# Redesigning a three-helix minibinder against an LprI family protein

The target is a lysozyme inhibitor LprI family protein from the acid-loving bacterium Acidithiobacillus caldus; the stretch modelled here may be one domain of it.

Target sequence: WLHASSQLPLRHFAHYTIDFFSSLLKQLYGFTLSKEMDEKEETLRILVCLAKRSCHSQVGFDRADKGLNVAYRRLRQELKAVERRRESLNPEPCEIGALTEAQRSWLRYRDAFAAFAQTLAPDQVNAVKARLTQYRAKELDDMWGSIEEQLAS

The site is mostly helical and has two characters. One part is oily, built from target residues such as L10, F21, L25, L44, L47, F113, F116 and L120. The other is more mixed, with target W106 and Y109 near the charged R108, E95, E39 and R136. An oily surface rewards greasy side chains that fill it, while the charged rim can pair with opposite charges.

The binder is a 94-residue minibinder with three helices.

Starting binder sequence: EFADDALKKFRDFPFDPDHIREFFLEVIKIIAYSIVDEFFEEKNDDDDDDEDREERREKVEDKADDLLEGLDEALDAASDWVFFRFRRFEERRR

A model of the two together, with the target as the first chain:
């Protein structure tokens, strides 16, 4: 009696393909690529766990979403204070409007990811949404840290 | 040394943030459509109606396309202010 060793090769190769391209691009493009890669890597990691039906999250979506709203409101309020102090020092995109548009676009992305997951593995949707949401909250917290570094220099 | 020589060669190519983003979106697309293919391979063992199967496949592919479009839009909106400082290497190649 042999256990099926024929997992679909594509699920297996997709995981290694992500790691291979990620490593190659980090080598070619250096430090700058690692920031862009972090955002894309989480999308790819969630896609892989969805394919394996193995997505999990320590917290449910409701708690993750509350955490995201806290992080977003904090960042928005801090940006209002920064923009009042800087007054057109740089007309470029640290504005509240850009943050609002970024968050709205990200929410549409989360909804589209959830809809895709719903068609393939409905029992994974809560974990997918929770992971996406926790990662976004971390990104918003990291964005505030980056702004503080710019202001201190 | 050897890595420095390779990096120098690729610095002469016109790699920019849009090219890198486009490449990653293509990788994500390949993986997403591969997942769709595996999903329909598993279900197809029990389904004889080719027209209904094609309709379901198109609907799932539409959801994958929506995911890719949503990611592309989210990356556009984020790149202007989060990575502005870290993307100066490409602007300095002038």
């Amino acid at each position: 009696w042999l256990h099926a060793s024929s997992q679909l090769p594509l699920r297996h190769f997709a995981h290694y393909t992500i790691d291979f391209f990620s490593s190659l691009l980090k080598q070619l493009y250096g430090f700058t690529l690692s920031k862009e890669m972090d955002e894309k890597e989480e999308t790819l990691r969630i896609l892989v766990c969805l394919a394996k039906r193995s997505c999990h999250s320590q917290v449910g979506f409701d708690r993750a979403d509350k955490g995201l709203n806290v992080a977003y409101r904090r960042l928005r309020q801090e940006l209002k204070a920064v923009e009042r102090r800087r007054e057109s020092l740089n007309p470029e995109p640290c504005e509240i409007g850009a943050l609002t548009e970024a968050q709205r676009s990200w929410l549409r992305y989360r909804d589209a990811f959830a809809a895709f997951a719903q068609t393939l593995a409905p029992d994974q949707v809560n974990a997918v949404k929770a992971r996406l949401t926790q990662y976004r909250a971390k990104e918003l917290d990291d964005m505030w840290g980056s702004i503080e570094e710019q202001l201190a220099s | 040394e050897f890595a420095d020589d390779a990096l120098k060669k690729f610095r002469d190519f016109p790699f920019d943030p849009d090219h890198i983003r486009e490449f990653f979106l293509e990788v994500i697309k390949i993986i997403a459509y591969s997942i769709v293919d595996e999903f329909f391979e598993e279900k197809n063992d029990d389904d004889d109606d080719d027209e209904d199967r094609e309709e379901r496949r198109e609907k799932v592919e539409d959801k994958a396309d929506d995911l890719l479009e949503g990611l592309d839009e989210a990356l556009d909106a984020a790149s202007d202010w989060v990575f502005f400082r870290f993307r100066r290497f490409e602007e300095r190649r002038r």

At the start, helix 2 supplied much of the contact: F24 lay against target L25, M37, K40 and L44, I28 against T43, L44 and L47, and E38 formed a salt bridge with target R11. On helix 3, L67 met target F113 and F116, L71 met Y109, and W81 met L99 and M143.

All structures and outcomes below are computed, not measured, so real binding could turn out differently. Each variant is compared with the current lead, which at first is the starting design.

## F15->I, V60->T and L67->M

The F15->I, V60->T, L67->M variant was predicted to bind about as well as the current lead, which stayed in place. In the loop, I15 kept F15's contact with target Y29. On helix 3, T60 rested on target F116, T119 and L120, which V60 had only grazed, and M67 kept F113 and F116 while adding L47 and A112. The binder also shifted on the target. M is about as oily as L, which probably helped position 67 tolerate the swap.

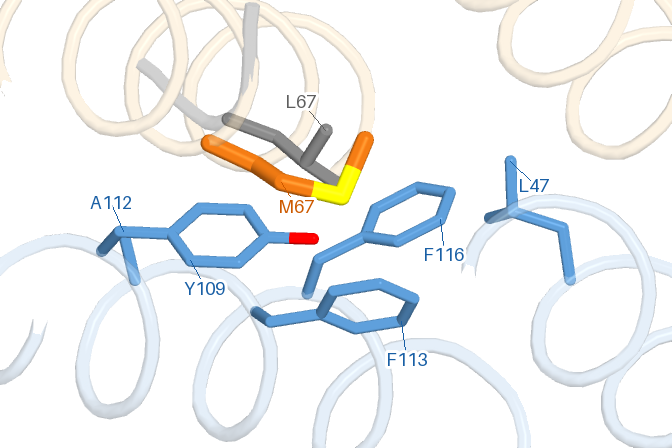
Close-up of L67->M, with the old side chain in gray, the new one in orange and target residues L47, Y109, A112, F113 and F116 in blue. The close-ups each come from a single predicted structure, whose polar contacts are dashed; the description keeps to bonds found in a majority of the models.

## V27->W, A64->W and L71->W

Here's what V27->W, A64->W and L71->W did together: they lowered predicted affinity by a large margin, and the lead stayed. Before the edits, V27 on helix 2 touched target F21, while A64 and L71 on helix 3 touched F116 and Y109. The variant gave no trustworthy pose, so its new contacts can't be read. Three large W side chains may simply have been too bulky for a closely fitted interface, though the batch can't say which one did the harm.

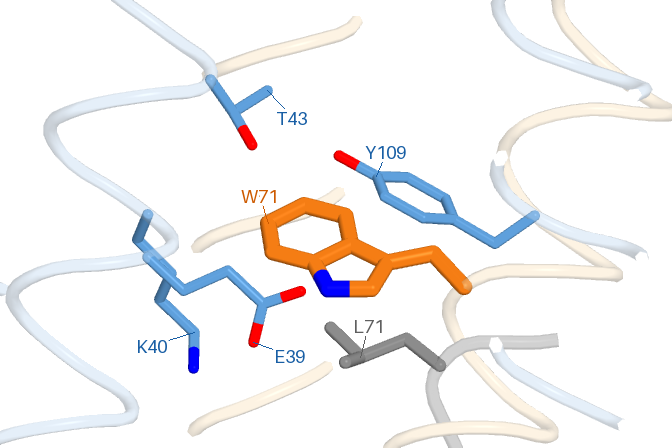
Close-up of L71->W near target residues E39, K40, T43 and Y109.

## I35->F, L67->V and E73->Q

The call for I35->F, L67->V and E73->Q: predicted binding was down, and the lead was kept. On helix 2, F35 held on to target A51 but traded L47 for L50 and L120, and neighboring I31 lost L47 too. On helix 3, V67 kept F113 and F116 and added A112. Q73 only brushed target R108, where E73 had made a salt bridge; Q carries no charge, so that loss is easy to understand. F10 gained F21 and L24, and binder R21 gained a salt bridge with target E36, but the prediction still fell. Which edit cost most is unknown.

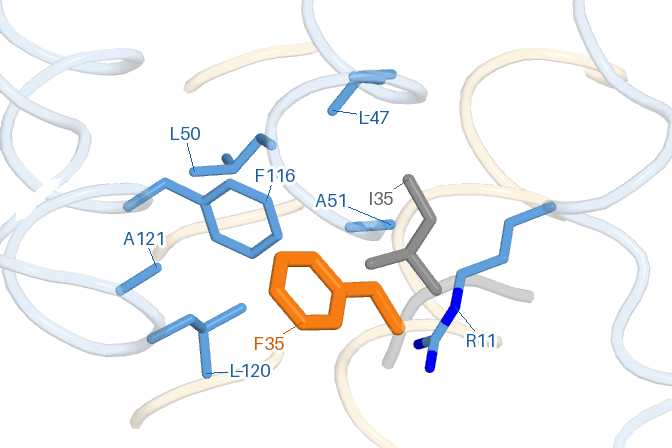
Close-up of I35->F near target residues R11, L47, L50, A51, F116, L120 and A121.

## S34->I, F39->V and G70->F

The S34->I, F39->V, G70->F variant was predicted to be a far weaker binder than the current lead, so none of it was carried forward. On helix 2, I34 still met target L10 and V39 still met L120. On helix 3, G70 had only skimmed S105 and Y109, whereas F70 pressed on R108, Y109 and A112. Nearby, L67 gained Y109 and L75 gained K40. More contact did not mean better predicted binding. One possible reason is crowding, since G has no side chain and F has a large one.

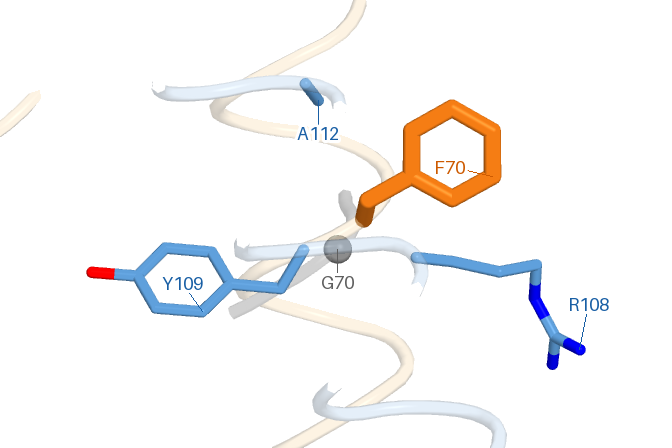
Close-up of G70->F near target residues R108, Y109 and A112.

## F10->M, I20->V and R85->Q

Here's what F10->M, I20->V and R85->Q did: they left predicted affinity about unchanged, and the lead stayed. M10, on helix 1, moved from target L28 to F21 and L25. V20, on helix 2, lost I20's contact with Y29 and only grazed M37. Q85, near the end of helix 3, reached target I147, where R85 had made no lasting contact. M is flexible and oily, which probably let it find a new place on the greasy surface.

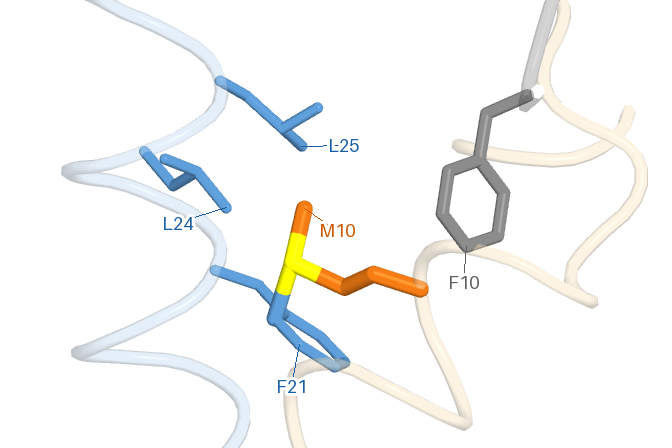
Close-up of F10->M, with the old binder laid onto the new pose, near target residues F21, L24 and L25.

## S34->G, L67->A and R87->K

The call for S34->G, L67->A and R87->K: predicted binding was sharply down, and the lead was unchanged. G34 merely grazed target L10, which S34 had rested on. A67 lost both F113 and F116 and kept only a contact with A112. R87 had no lasting contact before or after becoming K. The pose shifted, bringing A6 onto F20, F10 onto L24 and K63 onto T119. The small A side chain probably left too little oily surface at position 67, but S34->G may share the blame.

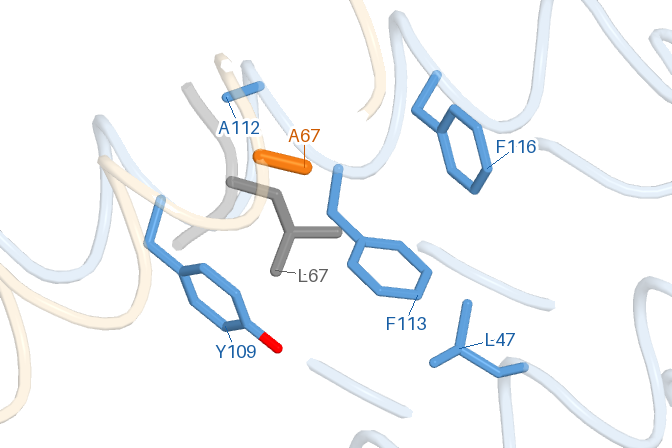
Close-up of L67->A near target residues L47, Y109, A112, F113 and F116.

## D16->N, K63->M and F83->L

The D16->N, K63->M, F83->L variant was predicted to bind about as well as the current lead, which held its place. In the loop, D16 had only skimmed target Y29, and N16 had no lasting contact. M63, on helix 3, kept F116 and swapped A115 for T119. Position 83 made no steady contact with either side chain. Despite a shifted pose, little of the interface was at stake. K63's positive charge seemed dispensable, plausibly because its neighbors on the target, A115 and F116, are uncharged.

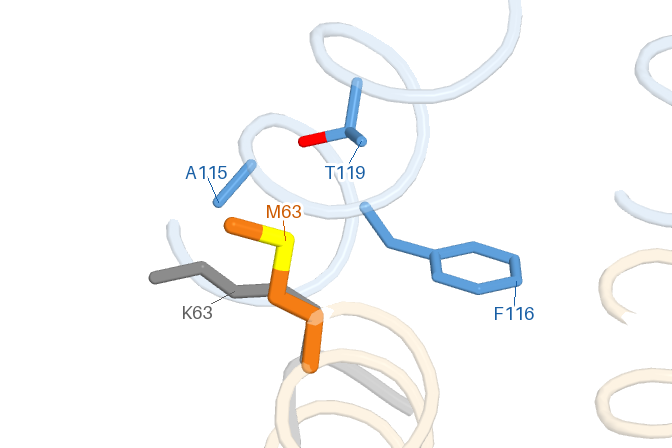
Close-up of K63->M near target residues A115, F116 and T119.

## I20->L, F24->Q and G70->V

Here's what I20->L, F24->Q and G70->V did: they cut predicted affinity by a large margin, and the lead stayed. On helix 2, L20 kept target Y29 and added L25. Q24 gained a hydrogen bond to K40 but lost M37 and L44. V70, on helix 3, now lay against R108, Y109 and A112. The pose shifted, I31 lost L47, and F10, L67 and L75 picked up L24, Y109 and K40. Q is polar and a poor replacement for F on an oily surface, which may explain part of the drop.

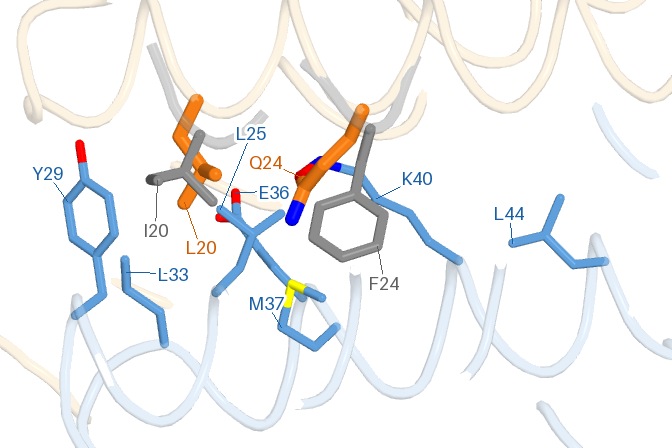
Close-up of F24->Q and I20->L near target residues L25, Y29, L33, E36, M37, K40 and L44.

## G70->H, L71->I and F86->E

The call for G70->H, L71->I and F86->E: predicted binding was down, and the lead was retained. All three sit on helix 3. H70 met target R108, Y109 and A112, I71 kept L71's contact with Y109, and position 86 had no lasting contact before or after. F10 gained F21 and L24, while F15 gained L28. The contacts listed don't explain the loss, since they mostly grew.

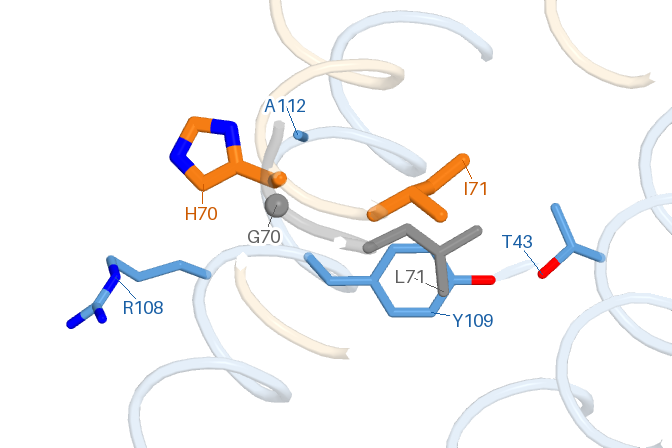
Close-up of G70->H and L71->I near target residues T43, R108, Y109 and A112.

## S34->Q, E38->I and L67->R

The S34->Q, E38->I, L67->R variant was predicted to be a far weaker binder than the current lead, and it was dropped. In the lead, S34 rested on target L10, E38 paired with R11 and also hydrogen-bonded to the backbone of L10 and R11, and L67 sat on F113 and F116. No reliable pose emerged for the variant. R67 would put a positive charge against two aromatic, oily residues, and I38 can't form a salt bridge; either could plausibly hurt, but the batch doesn't separate them.

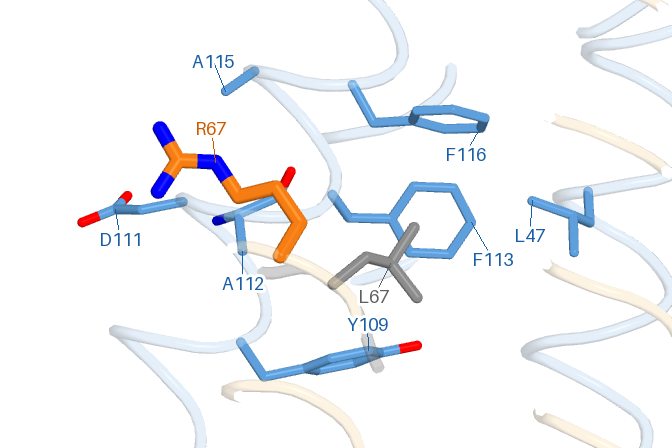
Close-up of L67->R, with the variant laid onto the earlier design's pose, near target residues L47, Y109, D111, A112, F113, A115 and F116.

## A74->F, F84->A and R85->L

Here's what A74->F, F84->A and R85->L did: they raised predicted affinity, and all three were carried into a new current lead. On helix 3, A74 had only grazed the target, while F74 lay against E39, S105, W106, Y109 and R136. L85 reached E95, M143 and I147, and A84 skimmed P93 and E95. The pose shifted, costing V27's contact with F21 and E73's salt bridge with R108. In return, R21 paired with E36, I28 touched K40 and L71 touched T43. The larger oily surface of F74 and L85 is a likely reason for the gain, though the edits were not tested apart.

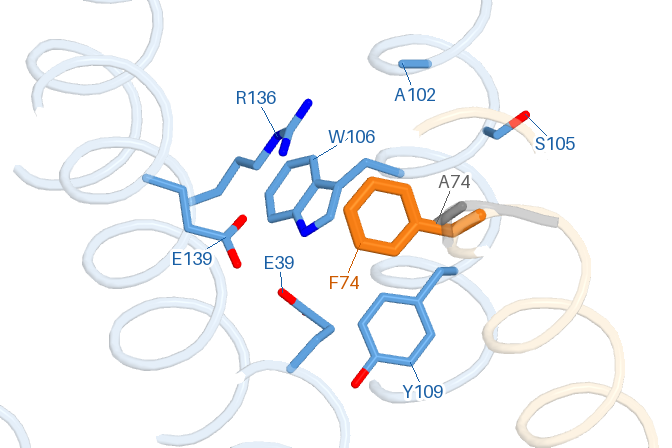
Close-up of A74->F near target residues E39, A102, S105, W106, Y109, R136 and E139.

## D4->E, I30->E and D37->N

The call for D4->E, I30->E and D37->N: predicted binding was about flat against the new lead, which stayed. Position 4 is on helix 1, and 30 and 37 are on helix 2. None had lasting target contact before or after. Even the change from oily I to charged E at position 30 made little difference, presumably because that side chain does not meet the target.

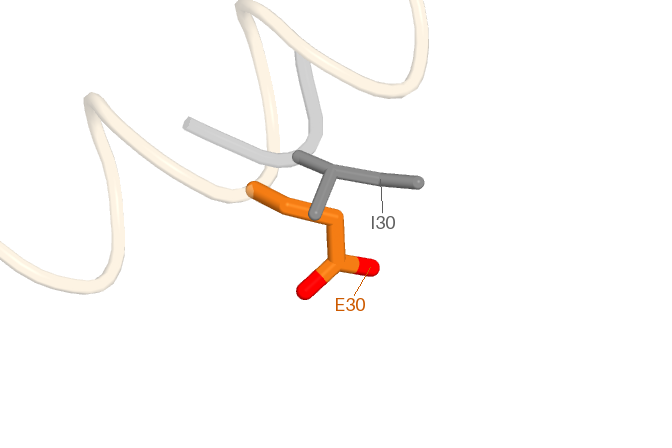
Close-up of I30->E, where no target residue is close enough to be drawn.

## F10->L, F74->Y and W81->L

The F10->L, F74->Y, W81->L variant was predicted to bind about as well as the current lead, which remained. Y74 kept all of F74's contacts and added hydrogen bonds to target E39, R136 and E139. L10 lost F10's contact with F21. L81 kept A98, L99 and M143 but lost L75, E95 and W81's hydrogen bond to the E95 backbone. Elsewhere, R88 gained V82 and F89 gained L151. Gains and losses may have roughly cancelled, as Y can hydrogen-bond through its hydroxyl and L cannot hydrogen-bond through its side chain.

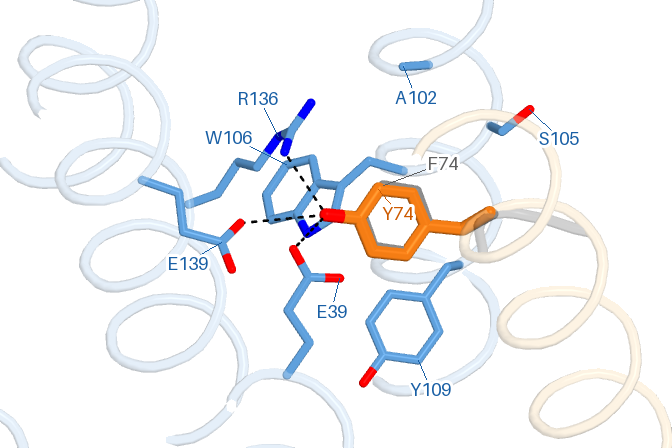
Close-up of F74->Y near target residues E39, A102, S105, W106, Y109, R136 and E139.

## F24->Y, A64->S and F89->Y

Here's what F24->Y, A64->S and F89->Y did: they lowered predicted affinity, and the lead was kept. On helix 2, Y24 kept target K40, added I18 and M37, and formed a hydrogen bond to S22. On helix 3, S64 still met F116, and Y89 still met I147 and Q150. Nothing in these contacts explains the drop. All three edits added a polar hydroxyl, which may be costly near oily residues, but that is only an inference.

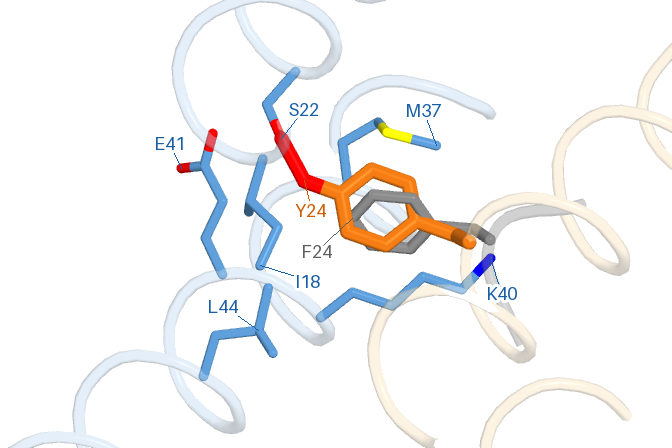
Close-up of F24->Y near target residues I18, S22, M37, K40, E41 and L44.

## F2->L, E38->Q and E73->D

The call for F2->L, E38->Q and E73->D: predicted binding was about flat, with no change of lead. L2, on helix 1, lost F2's contact with target F13. E38 had only grazed Q7 in this lead, and Q38 had no lasting contact. At position 73, D's own backbone hydrogen-bonded to S105, as did the backbone of F74. D keeps E's negative charge, which may be why position 73 took the shorter side chain without clear cost.

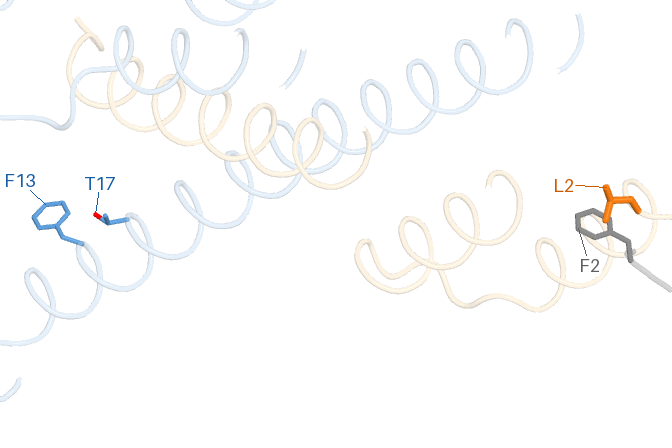
Close-up of F2->L near target residues F13 and T17.

## D18->E, I28->V and K29->R

The D18->E, I28->V, K29->R variant was predicted to be a stronger binder than the current lead, and all three edits were carried forward. They sit on helix 2. V28 gave up target K40, T43 and L44 for L47, while F24 gained T43, V27 gained L44 and A32 gained F116. There were losses too: R21's salt bridge with E36, L71's contact with T43 and F74's with E39. Positions 18 and 29 kept their charges and had no lasting contact. The slimmer V may have let its neighbors settle closer, but the shared batch leaves that unproven.

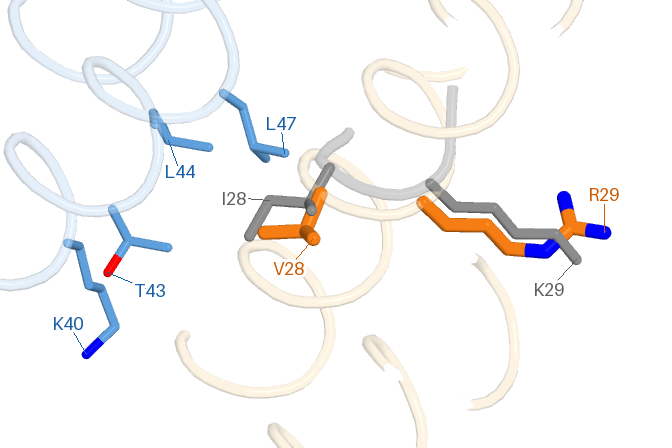
Close-up of I28->V and K29->R near target residues K40, T43, L44 and L47.

## A3->L, S34->A and W81->L

Here's what A3->L, S34->A and W81->L did: they kept predicted affinity about unchanged, and the lead stayed. L3, on helix 1, gained target F20. A34 only grazed L10. L81 kept A98, L99 and M143 and added A102, but lost L75, E95 and the hydrogen bond to the E95 backbone. V60 gained L120, while R93 lost its hydrogen bond to Q150. L is smaller than W but still oily, which probably preserved much of the contact at position 81.

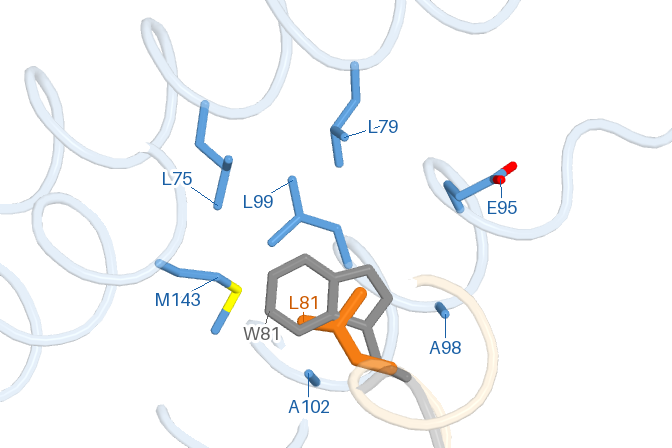
Close-up of W81->L near target residues L75, L79, E95, A98, L99, A102 and M143.

## D4->E, E26->Q and V27->I

The call for D4->E, E26->Q and V27->I: predicted binding was about flat, and the lead stood. I27, on helix 2, kept target L44 and added T17 and F21. Positions 4 and 26 had no lasting contact before or after. I is only slightly larger than V and just as oily, so a mild effect is unsurprising.

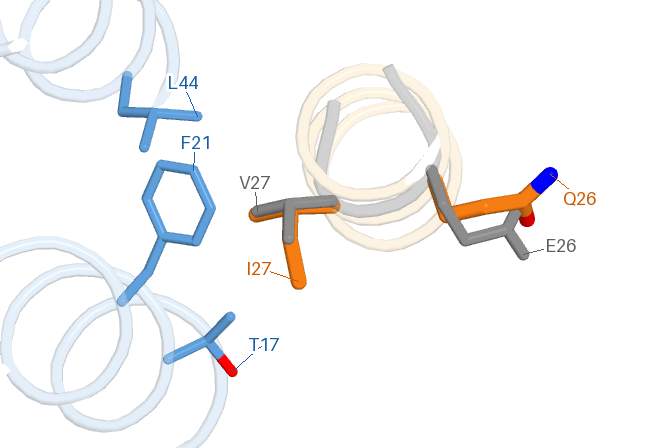
Close-up of V27->I and E26->Q near target residues T17, F21 and L44.

## The final design

The best design overall was the lead set by D18->E, I28->V and K29->R, which also carries A74->F, F84->A and R85->L. It was predicted to bind far more strongly than the starting design, with a confidently modelled interface.

Final binder sequence: EFADDALKKFRDFPFDPEHIREFFLEVVRIIAYSIVDEFFEEKNDDDDDDEDREERREKVEDKADDLLEGLDEFLDAASDWVFALFRRFEERRR

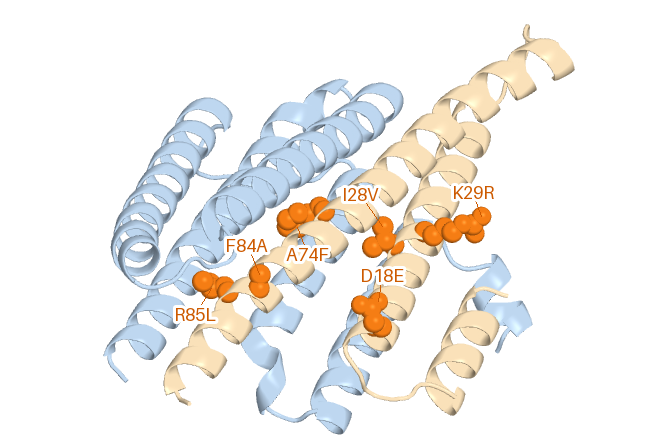
The whole final complex, with the target in pale blue, the binder in pale orange and the side chains that differ from the start as orange spheres.

## What this target wants from a binder

The predictions favor an oily core on helices 2 and 3. L67 faces target F113 and F116: M was tolerated there, while batches with V, A or R fell. F24 is best left as F, since the batches with Q and Y both lost ground. At position 27, V and I both served, but W came with a collapse.

On the mixed part of the site, the predictions favor a large aromatic at position 74, near target W106 and Y109, where F and Y did about equally well. An oily L at 85 came in with the same improvement. W81 makes many contacts, yet L replaced it twice without clear loss.

Small residues matter as well. G70 is best kept, since F, V and H all added contacts in batches that did worse. At position 34, S or A looks safe, while batches with I, G or Q fell badly. Position 64 favors A over W or S, again with the doubt that comes from shared batches.

Charge belongs at the rim. In the final model, E38 pairs with target R11 and E42 with R53, although Q at 38 was tolerated in one batch. Above all, avoid judging an edit by contact count alone: several variants touched more of the target and were still predicted to bind less well.